A largely helical protein surface poses a mixed chemical problem: a binder has to cover exposed nonpolar side chains while finding partners for the charges and backbone groups that it takes out of water. Here the surface belongs to a helix-turn-helix transcriptional regulator from Eubacteriales, and the binder is a nanobody. All structures and binding outcomes are computational estimates, and none has been measured.

The target sequence is: MQYIETHYGEPVSLEVLSRSANISKSECLRCFKAALQTTPYQYLTGYRLSKAAALLENTDLPITQVADRVGFSQLSHFGKQFKEKTGITPSQYRKKSCGSCF

The starting nanobody is: QVQLVESGGGVVQAGGSLRLSCAASGSLSDVNVVAWYRQAPGNVRRLVAAIDLIFNNINYEDSVRGRFTISRDNAENTVSLQMNSLKPEDTAIYYCNVMRIDPSTGEIVSSWGQGTQVTVSS

Modelled complex:
């Protein structure tokens, strides 16, 4: 088990598993950065937020369950990160994407 | 567990074209990134092209930009690398790579094919 604590207390695991005996973990991490041109932490955060946006659009899950489902352990961190990425809160995002909700 | 099979390598004259394919044993719908790397003798494995299937970004190594095109075939669950205007410097073993990221845990799983030889003769 591998765990890296962030400023916001969210757990981040930076473990790369290679399926080739010719490739070390450090080379897999180098390849990650070359392919994506960002850090694992920044990519993971963006990916979690993209999954959250999809859940907000396509389900009626409570905001707390959306945050938990995508890997945020603290709702306040989820709300802050989501607003920083999208410009609006998760609740505002759901309301805006539901054109026929009443 | 994903197994990858590359195909399309071979010997071609300079200026020619080849198309590499990477077929996955499992679905690519759960994959974040598919990439092609190459390794010439005595060198490290270097990025050629990558496509981020989540954010739809494509990245090419500078020496292949404009000559190589990475693309996805959703119907066949494959990713391809079209290589045009091939040069002797493109001679290498080409490897397909997929990367999957579990958003809940942050775990990154990377899988590599066994490679396919591309040889560009003068």
């Amino acid at each position: 088990m591998q765990y890296i604590e962030t400023h916001y207390g969210e757990p981040v695991s930076l473990e790369v598993l290679s399926r080739s005996a010719n490739i070390s973990k450090s080379e897999c991490l180098r390849c990650f950065k070359a392919a994506l041109q960002t850090t694992p932490y920044q990519y993971l955060t963006g990916y979690r937020l993209s999954k959250a946006a999809a859940l907000l659009e396509n389900t009626d899950l409570p905001i707390t369950q959306v945050a938990d489902r995508v890997g945020f352990s603290q709702l306040s961190h989820f709300g802050k990160q989501f607003k920083e990425k999208t410009g609006i809160t998760p609740s505002q995002y759901r309301k805006k994407s539901c054109g026929s909700c009443f | 567990q994903v197994q990858l099979v590359e195909s399309g390598g071979g010997v071609v004259q300079a200026g020619g074209s080849l198309r590499l394919s990477c077929a996955a044993s499992g679905s690519l719908s759960d994959v974040n990134v598919v990439a092609w790397y190459r390794q010439a003798p005595g060198n490290v494995r270097r990025l050629v092209a990558a496509i981020d299937l989540i954010f739809n970004n494509i990245n090419y190594e500078d020496s292949v930009r404009g000559r190589f095109t990475i693309s996805r075939d959703n119907a066949e669950n494959t990713v391809s690398l079209q290589m045009n205007s091939l040069k002797p410097e493109d001679t290498a073993i080409y490897y397909c790579n997929v990367m999957r990221i579990d958003p809940s845990t942050g775990e990154i799983v990377s899988s590599w094919g066994q490679g396919t030889q591309v040889t560009v003769s003068s």

Residues are numbered sequentially along each chain, not by an antibody scheme. Each variant is made from and compared with the template, the best design so far, and its replacements carry forward only if it becomes the new template.

What does N59S do in the binder's CDR2? Predicted binding stays about the same. The asparagine hydrogen-bonds to the backbone of target A34 and rests against Q37, while serine bonds to the backbone of A35 instead. The pose shifts and binder Q1 and I108 lose some contacts, apparently at little net cost.

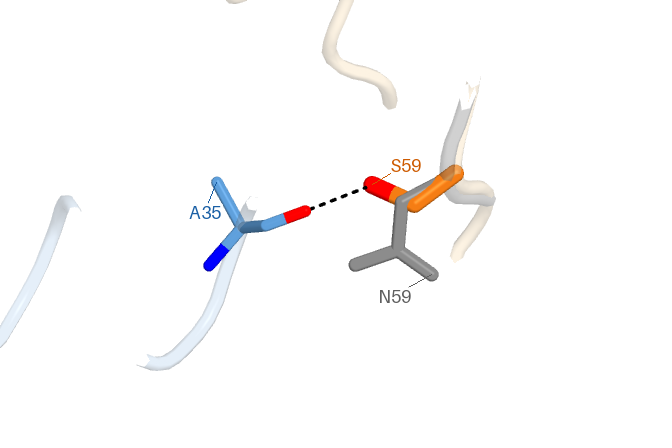
N59S near target A35, with the old binder laid onto the new pose; close-ups show the old side chain gray, the new one orange and target residues blue. These views use one predicted model apiece and draw its polar contacts as dashes; a bond that most other predictions lack is treated as absent in the text.

How does S110N fare in CDR3? This variant is predicted to bind more tightly and becomes the template. Position 110 keeps its backbone pairing with target L17 but loses that with R19. Binder V109 now meets target L17, while binder S104 loses its bond to target R48. These exchanges do not clearly explain the gain.

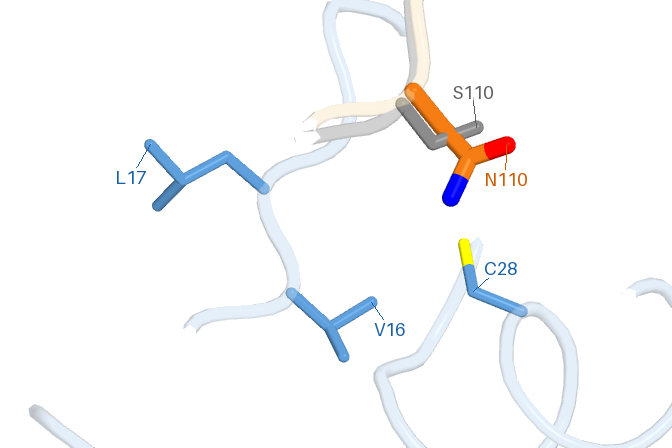
S110N with target V16, L17 and C28.

What happens with N57V/E107R/I108R? The modelled interface deteriorates sharply, and no reliable pose emerges. In the template, binder N57 has no steady contact, E107 lies near the like charge of target E15, and binder I108 sits against target L14 and F32. Putting arginine into that nonpolar patch is a plausible cause, though no replacement is isolated here.

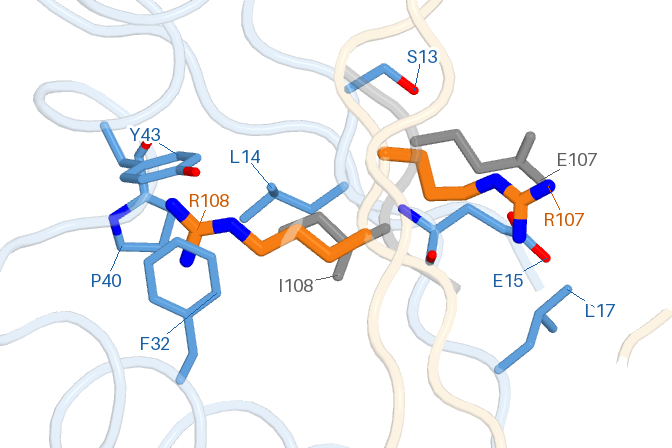
I108R and E107R, laid onto the earlier design's pose, with target L14, E15, L17 and F32.

What does P103V change in CDR3? The modelled interface improves, and this variant becomes the template. Proline touches target Y47 and bonds through its backbone to target R48. Valine keeps both interactions and also packs against target R48, K51 and V70, while binder S104 regains its bond to target R48. The branched side chain probably fits better among the hydrocarbon portions of these residues.

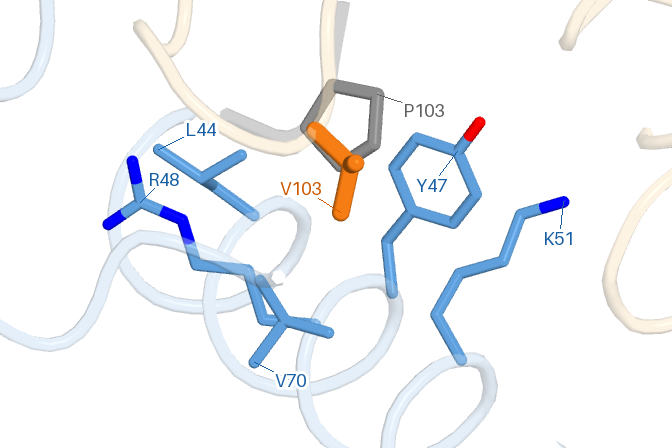
P103V with target Y47, R48, K51 and V70.

How does D52P/F55I/V109W compare? It is predicted to bind far more weakly. Proline at 52 still touches target L36 but cannot supply the aspartate's hydrogen bond to target Y43. Isoleucine at 55 keeps target Y43 while losing G46 and Y47, and tryptophan at 109 loses target L17. Binder N32 picks up a bond to target Y43, which seemingly cannot offset the combined losses.

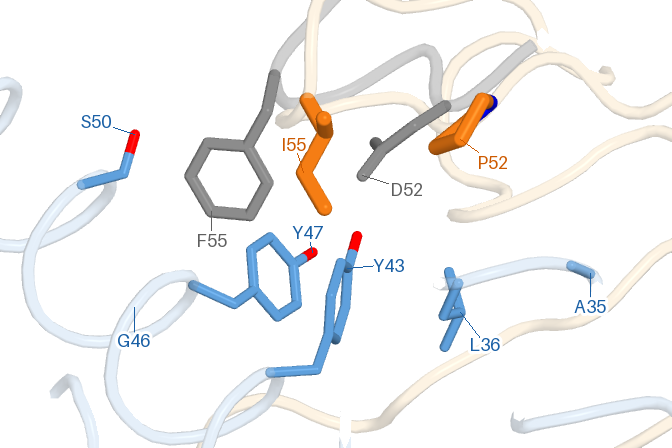
F55I and D52P with target L36, Y43, G46 and Y47.

What comes of S104R in CDR3? The modelled interface is essentially as good as before. Arginine retains the backbone bond to target R48 and adds a salt bridge to target D68 and a hydrogen bond to its backbone. The cost of ordering and desolvating a long charged side chain may cancel these gains.

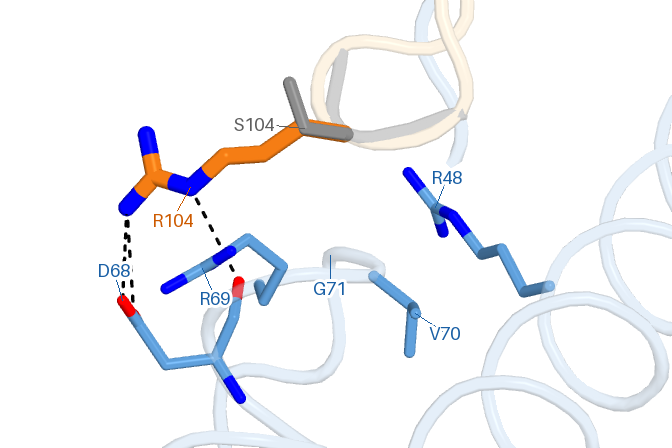
S104R with target R48, D68 and R69.

What is the effect of N32K/D52L/N59G, spanning CDR1 and CDR2? Predicted binding is much weaker, with no dependable placement of the binder. The template's N32 lies against target Y47, its D52 bonds to target Y43, and its N59 bonds to the backbone of target A34. Leucine and glycine cannot make those side-chain bonds, which may matter, but the lysine could also contribute.

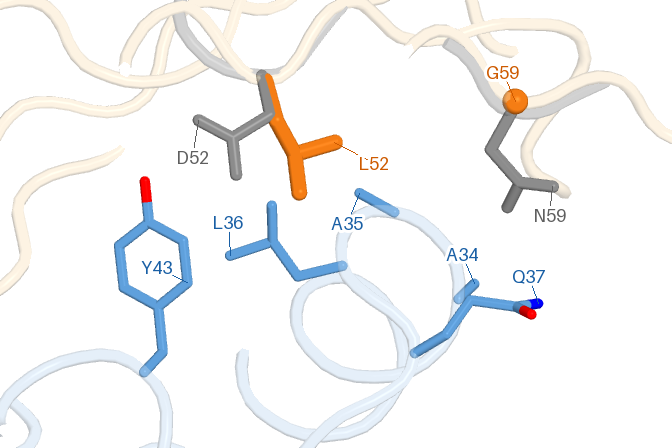
D52L and N59G, laid onto the earlier design's pose, with target A34, L36, Q37 and Y43.

Where does N110M lead? Predicted binding is about level with the template's. By now binder N110 only grazes target L17, S18 and C28. Methionine reaches target F32 and pairs its backbone with E15 and L17. Elsewhere, binder I108 and W112 gain contacts while N32, V103 and S104 lose some, suggesting a trade between parts of the interface.

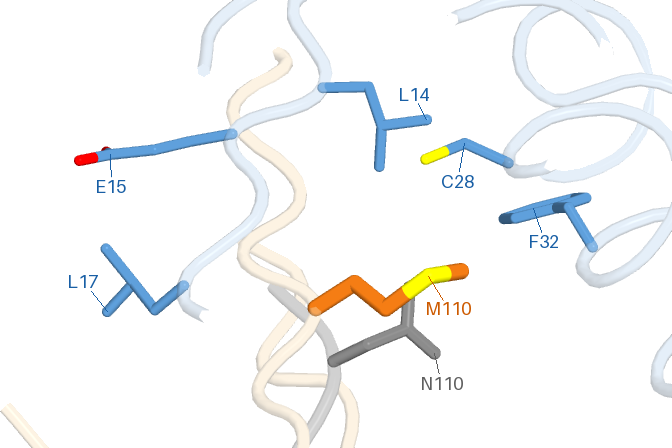
N110M with target L14, E15, L17 and F32.

What does E107R do alone? It makes no appreciable difference to predicted binding. A backbone bond to target S13 gives way to a salt bridge with target E15. Other contacts form too, but binder V103 loses target V70 and binder S104 loses target R48. This tolerance suggests that E107R alone does not account for the outcome of N57V/E107R/I108R.

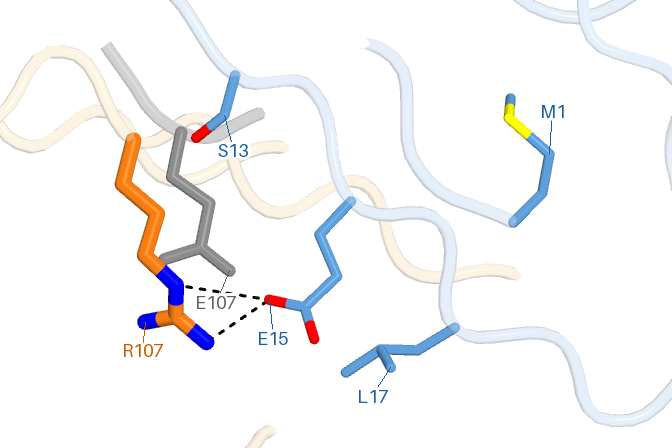
E107R with target S13, E15 and L17.

How does CDR2 respond to F55L? The variant is predicted to bind more weakly. Phenylalanine spans target Y43, G46 and Y47, whereas leucine reaches only Y43, and binder V109 also loses target L17. Hydrophobicity alone seems insufficient here: a broad, flat ring probably covers this helix face better than a smaller branched chain.

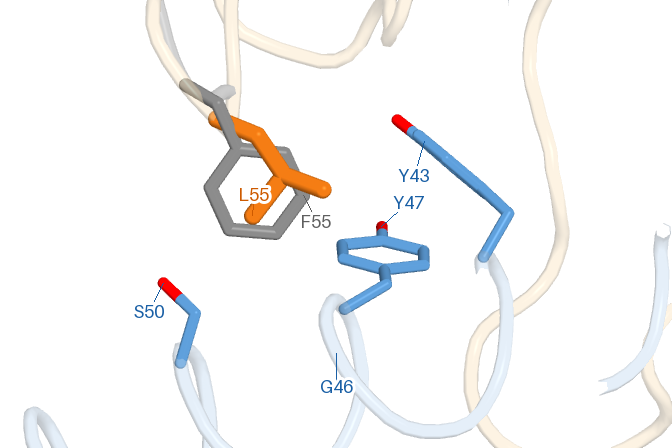
F55L with target Y43, G46, Y47 and S50.

What about S104N? The modelled interface neither improves nor deteriorates noticeably. Asparagine keeps the backbone bond to target R48 and adds hydrogen bonds to the backbones of target D68 and R69. Such bonds may simply replace those the same groups would make with water.

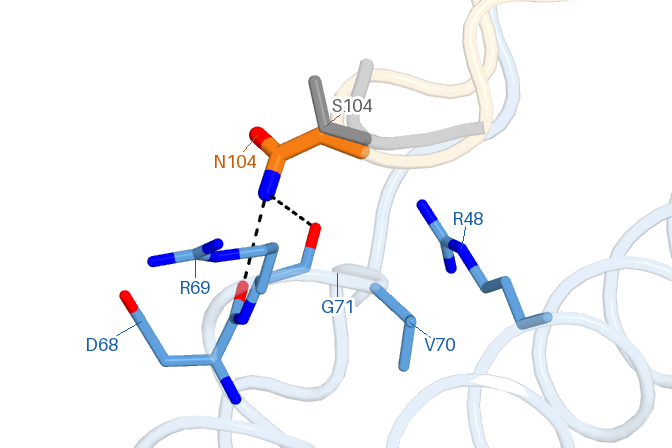
S104N with target R48, D68 and R69.

What follows from G106N in CDR3? The modelled interface deteriorates greatly. Glycine bonds through its backbone to target S13, and asparagine bonds to target P11, S13 and R48. Binder M99 and I108 gain packing, while V103 loses target V70 and binder S104 loses target R48. The contacts do not explain so large a drop. One possibility is that the loop needs a backbone shape that glycine adopts most easily.

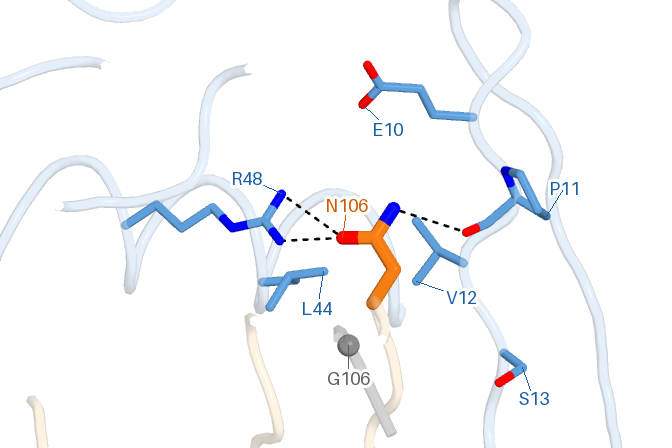
G106N with target P11, S13 and R48.

How does S104Y, with its aromatic ring, behave? Expected binding is about unchanged. Tyrosine preserves the backbone bond to target R48 and leans on target G71, while binder V103 loses target V70. Serine, arginine, asparagine and tyrosine all fare alike, suggesting that the side chain at 104 matters little.

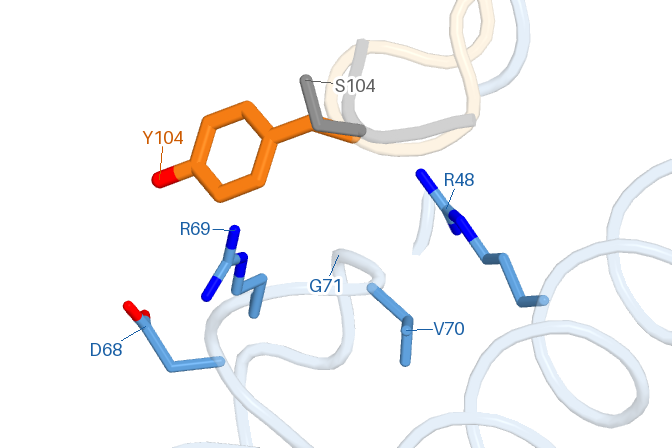
S104Y with target R48, V70 and G71.

What does N32T do in CDR1? Variant and template are predicted to bind similarly. Threonine contacts target Y43, where asparagine contacts Y47. Binder I101 gains target F32 as binder V103 loses target V70. A small polar residue can apparently sit beside either tyrosine.

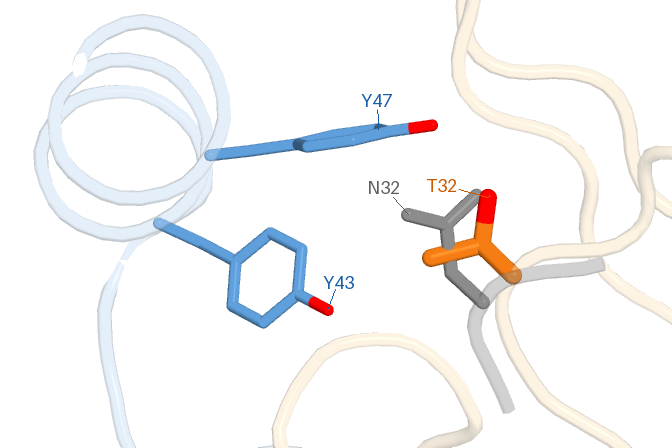
N32T with target Y43 and Y47.

What results from V103I/S104Y/E107H? The modelled interface holds roughly steady. Isoleucine keeps the same target partners as valine, tyrosine again meets target G71, and histidine hydrogen-bonds to target Q2 and S13 while touching E15. Among other shifts, binder I101 exchanges target Y47 for F32. Position 103 seems to accept either branched residue, at least in this combination.

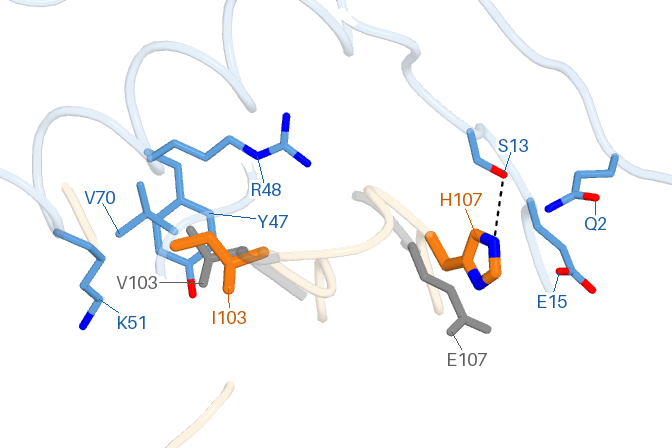
V103I and E107H with target Q2, S13, E15, Y47, R48, K51 and V70.

How does N59L/M99R/T105W turn out? It is predicted to bind much more weakly, and its pose is uncertain. Leucine removes the amide that bonds to target A34, arginine puts a charge where methionine meets target F32, and tryptophan adds bulk where threonine only brushes target P11, S13 and R48. Any of these could be responsible.

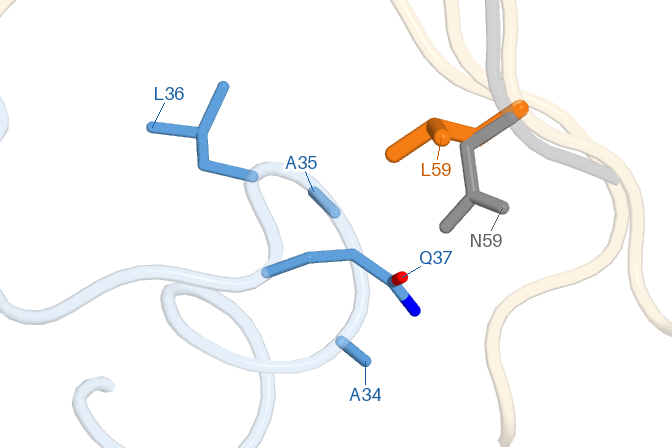
N59L, laid onto the earlier design's pose, with target A34, A35, L36 and Q37.

What does D52W/F55M/E107M do? The modelled interface deteriorates severely, leaving no trustworthy pose. Tryptophan replaces the small aspartate that fits against target L36 and Y43, and methionine at 55 removes the ring covering target Y43, G46 and Y47. Because position 107 tolerates other residues, the CDR2 replacements are the likelier causes, though their effects are not separated.

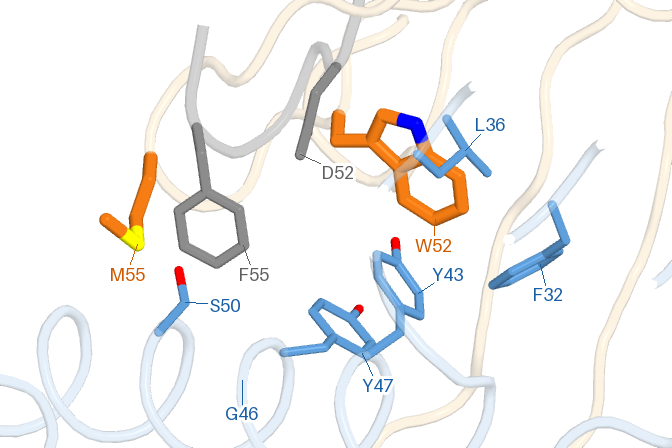
D52W and F55M with target L36, Y43, G46 and Y47.

And what of I101V/E107R/N110M, all in CDR3? This variant is predicted to bind more tightly and becomes the template. Valine keeps the isoleucine's contacts with target Y43 and Y47, and arginine forms a salt bridge with target E15. Methionine turns a glancing contact into packing against target L14 and F32, with backbone pairing to E15 and L17. Binder M99 and I108 also extend their packing, although S104 loses its bond to target R48. E107R and N110M each change little alone, and I101V is never tried alone, so the credit belongs to the combination.

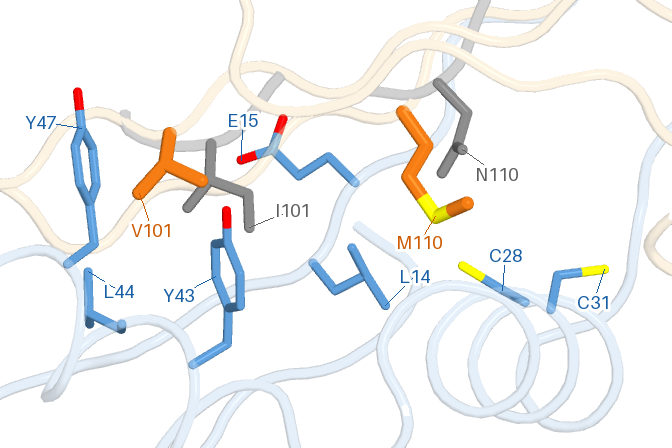
N110M and I101V with target L14, E15, Y43 and Y47.

The best design overall carries I101V/P103V/E107R/S110M relative to the starting nanobody and is predicted to bind far more tightly than it, with a confidently modelled interface.

Its sequence is: QVQLVESGGGVVQAGGSLRLSCAASGSLSDVNVVAWYRQAPGNVRRLVAAIDLIFNNINYEDSVRGRFTISRDNAENTVSLQMNSLKPEDTAIYYCNVMRVDVSTGRIVMSWGQGTQVTVSS

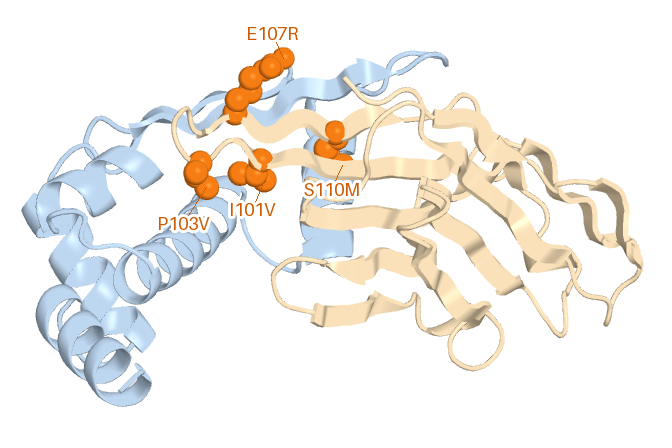
The whole final complex, with the target pale blue, the binder pale orange and side chains that differ from the start as orange spheres.

Against this target, the predictions favor a CDR3 that combines backbone pairing with nonpolar packing. Binder G106, I108 and M110, followed by framework W112, pair along the target strand at S13, E15 and L17. Hydrophobic side chains at binder 99, 108 and 110 gather around target F32, and small branched ones at 101 and 103 cover target Y43, Y47 and V70. Arginine at 107 complements target E15, though a gain appears only in combination. In CDR2, the predictions favor an aromatic ring at 55 and keeping the small hydrogen-bonding aspartate at 52, while framework Y37 and L47 cover target C31, A34 and A35.

Binder position 104 accepts varied side chains, and 32 and 59 tolerate the small polar replacements tried, all without predicted benefit. The predictions argue against trading the ring at 55 for leucine or the glycine at 106 for asparagine. Less certainly, because the evidence comes from combined replacements, they also disfavor charge at 99 or 108 and nonpolar or bulky residues at 52.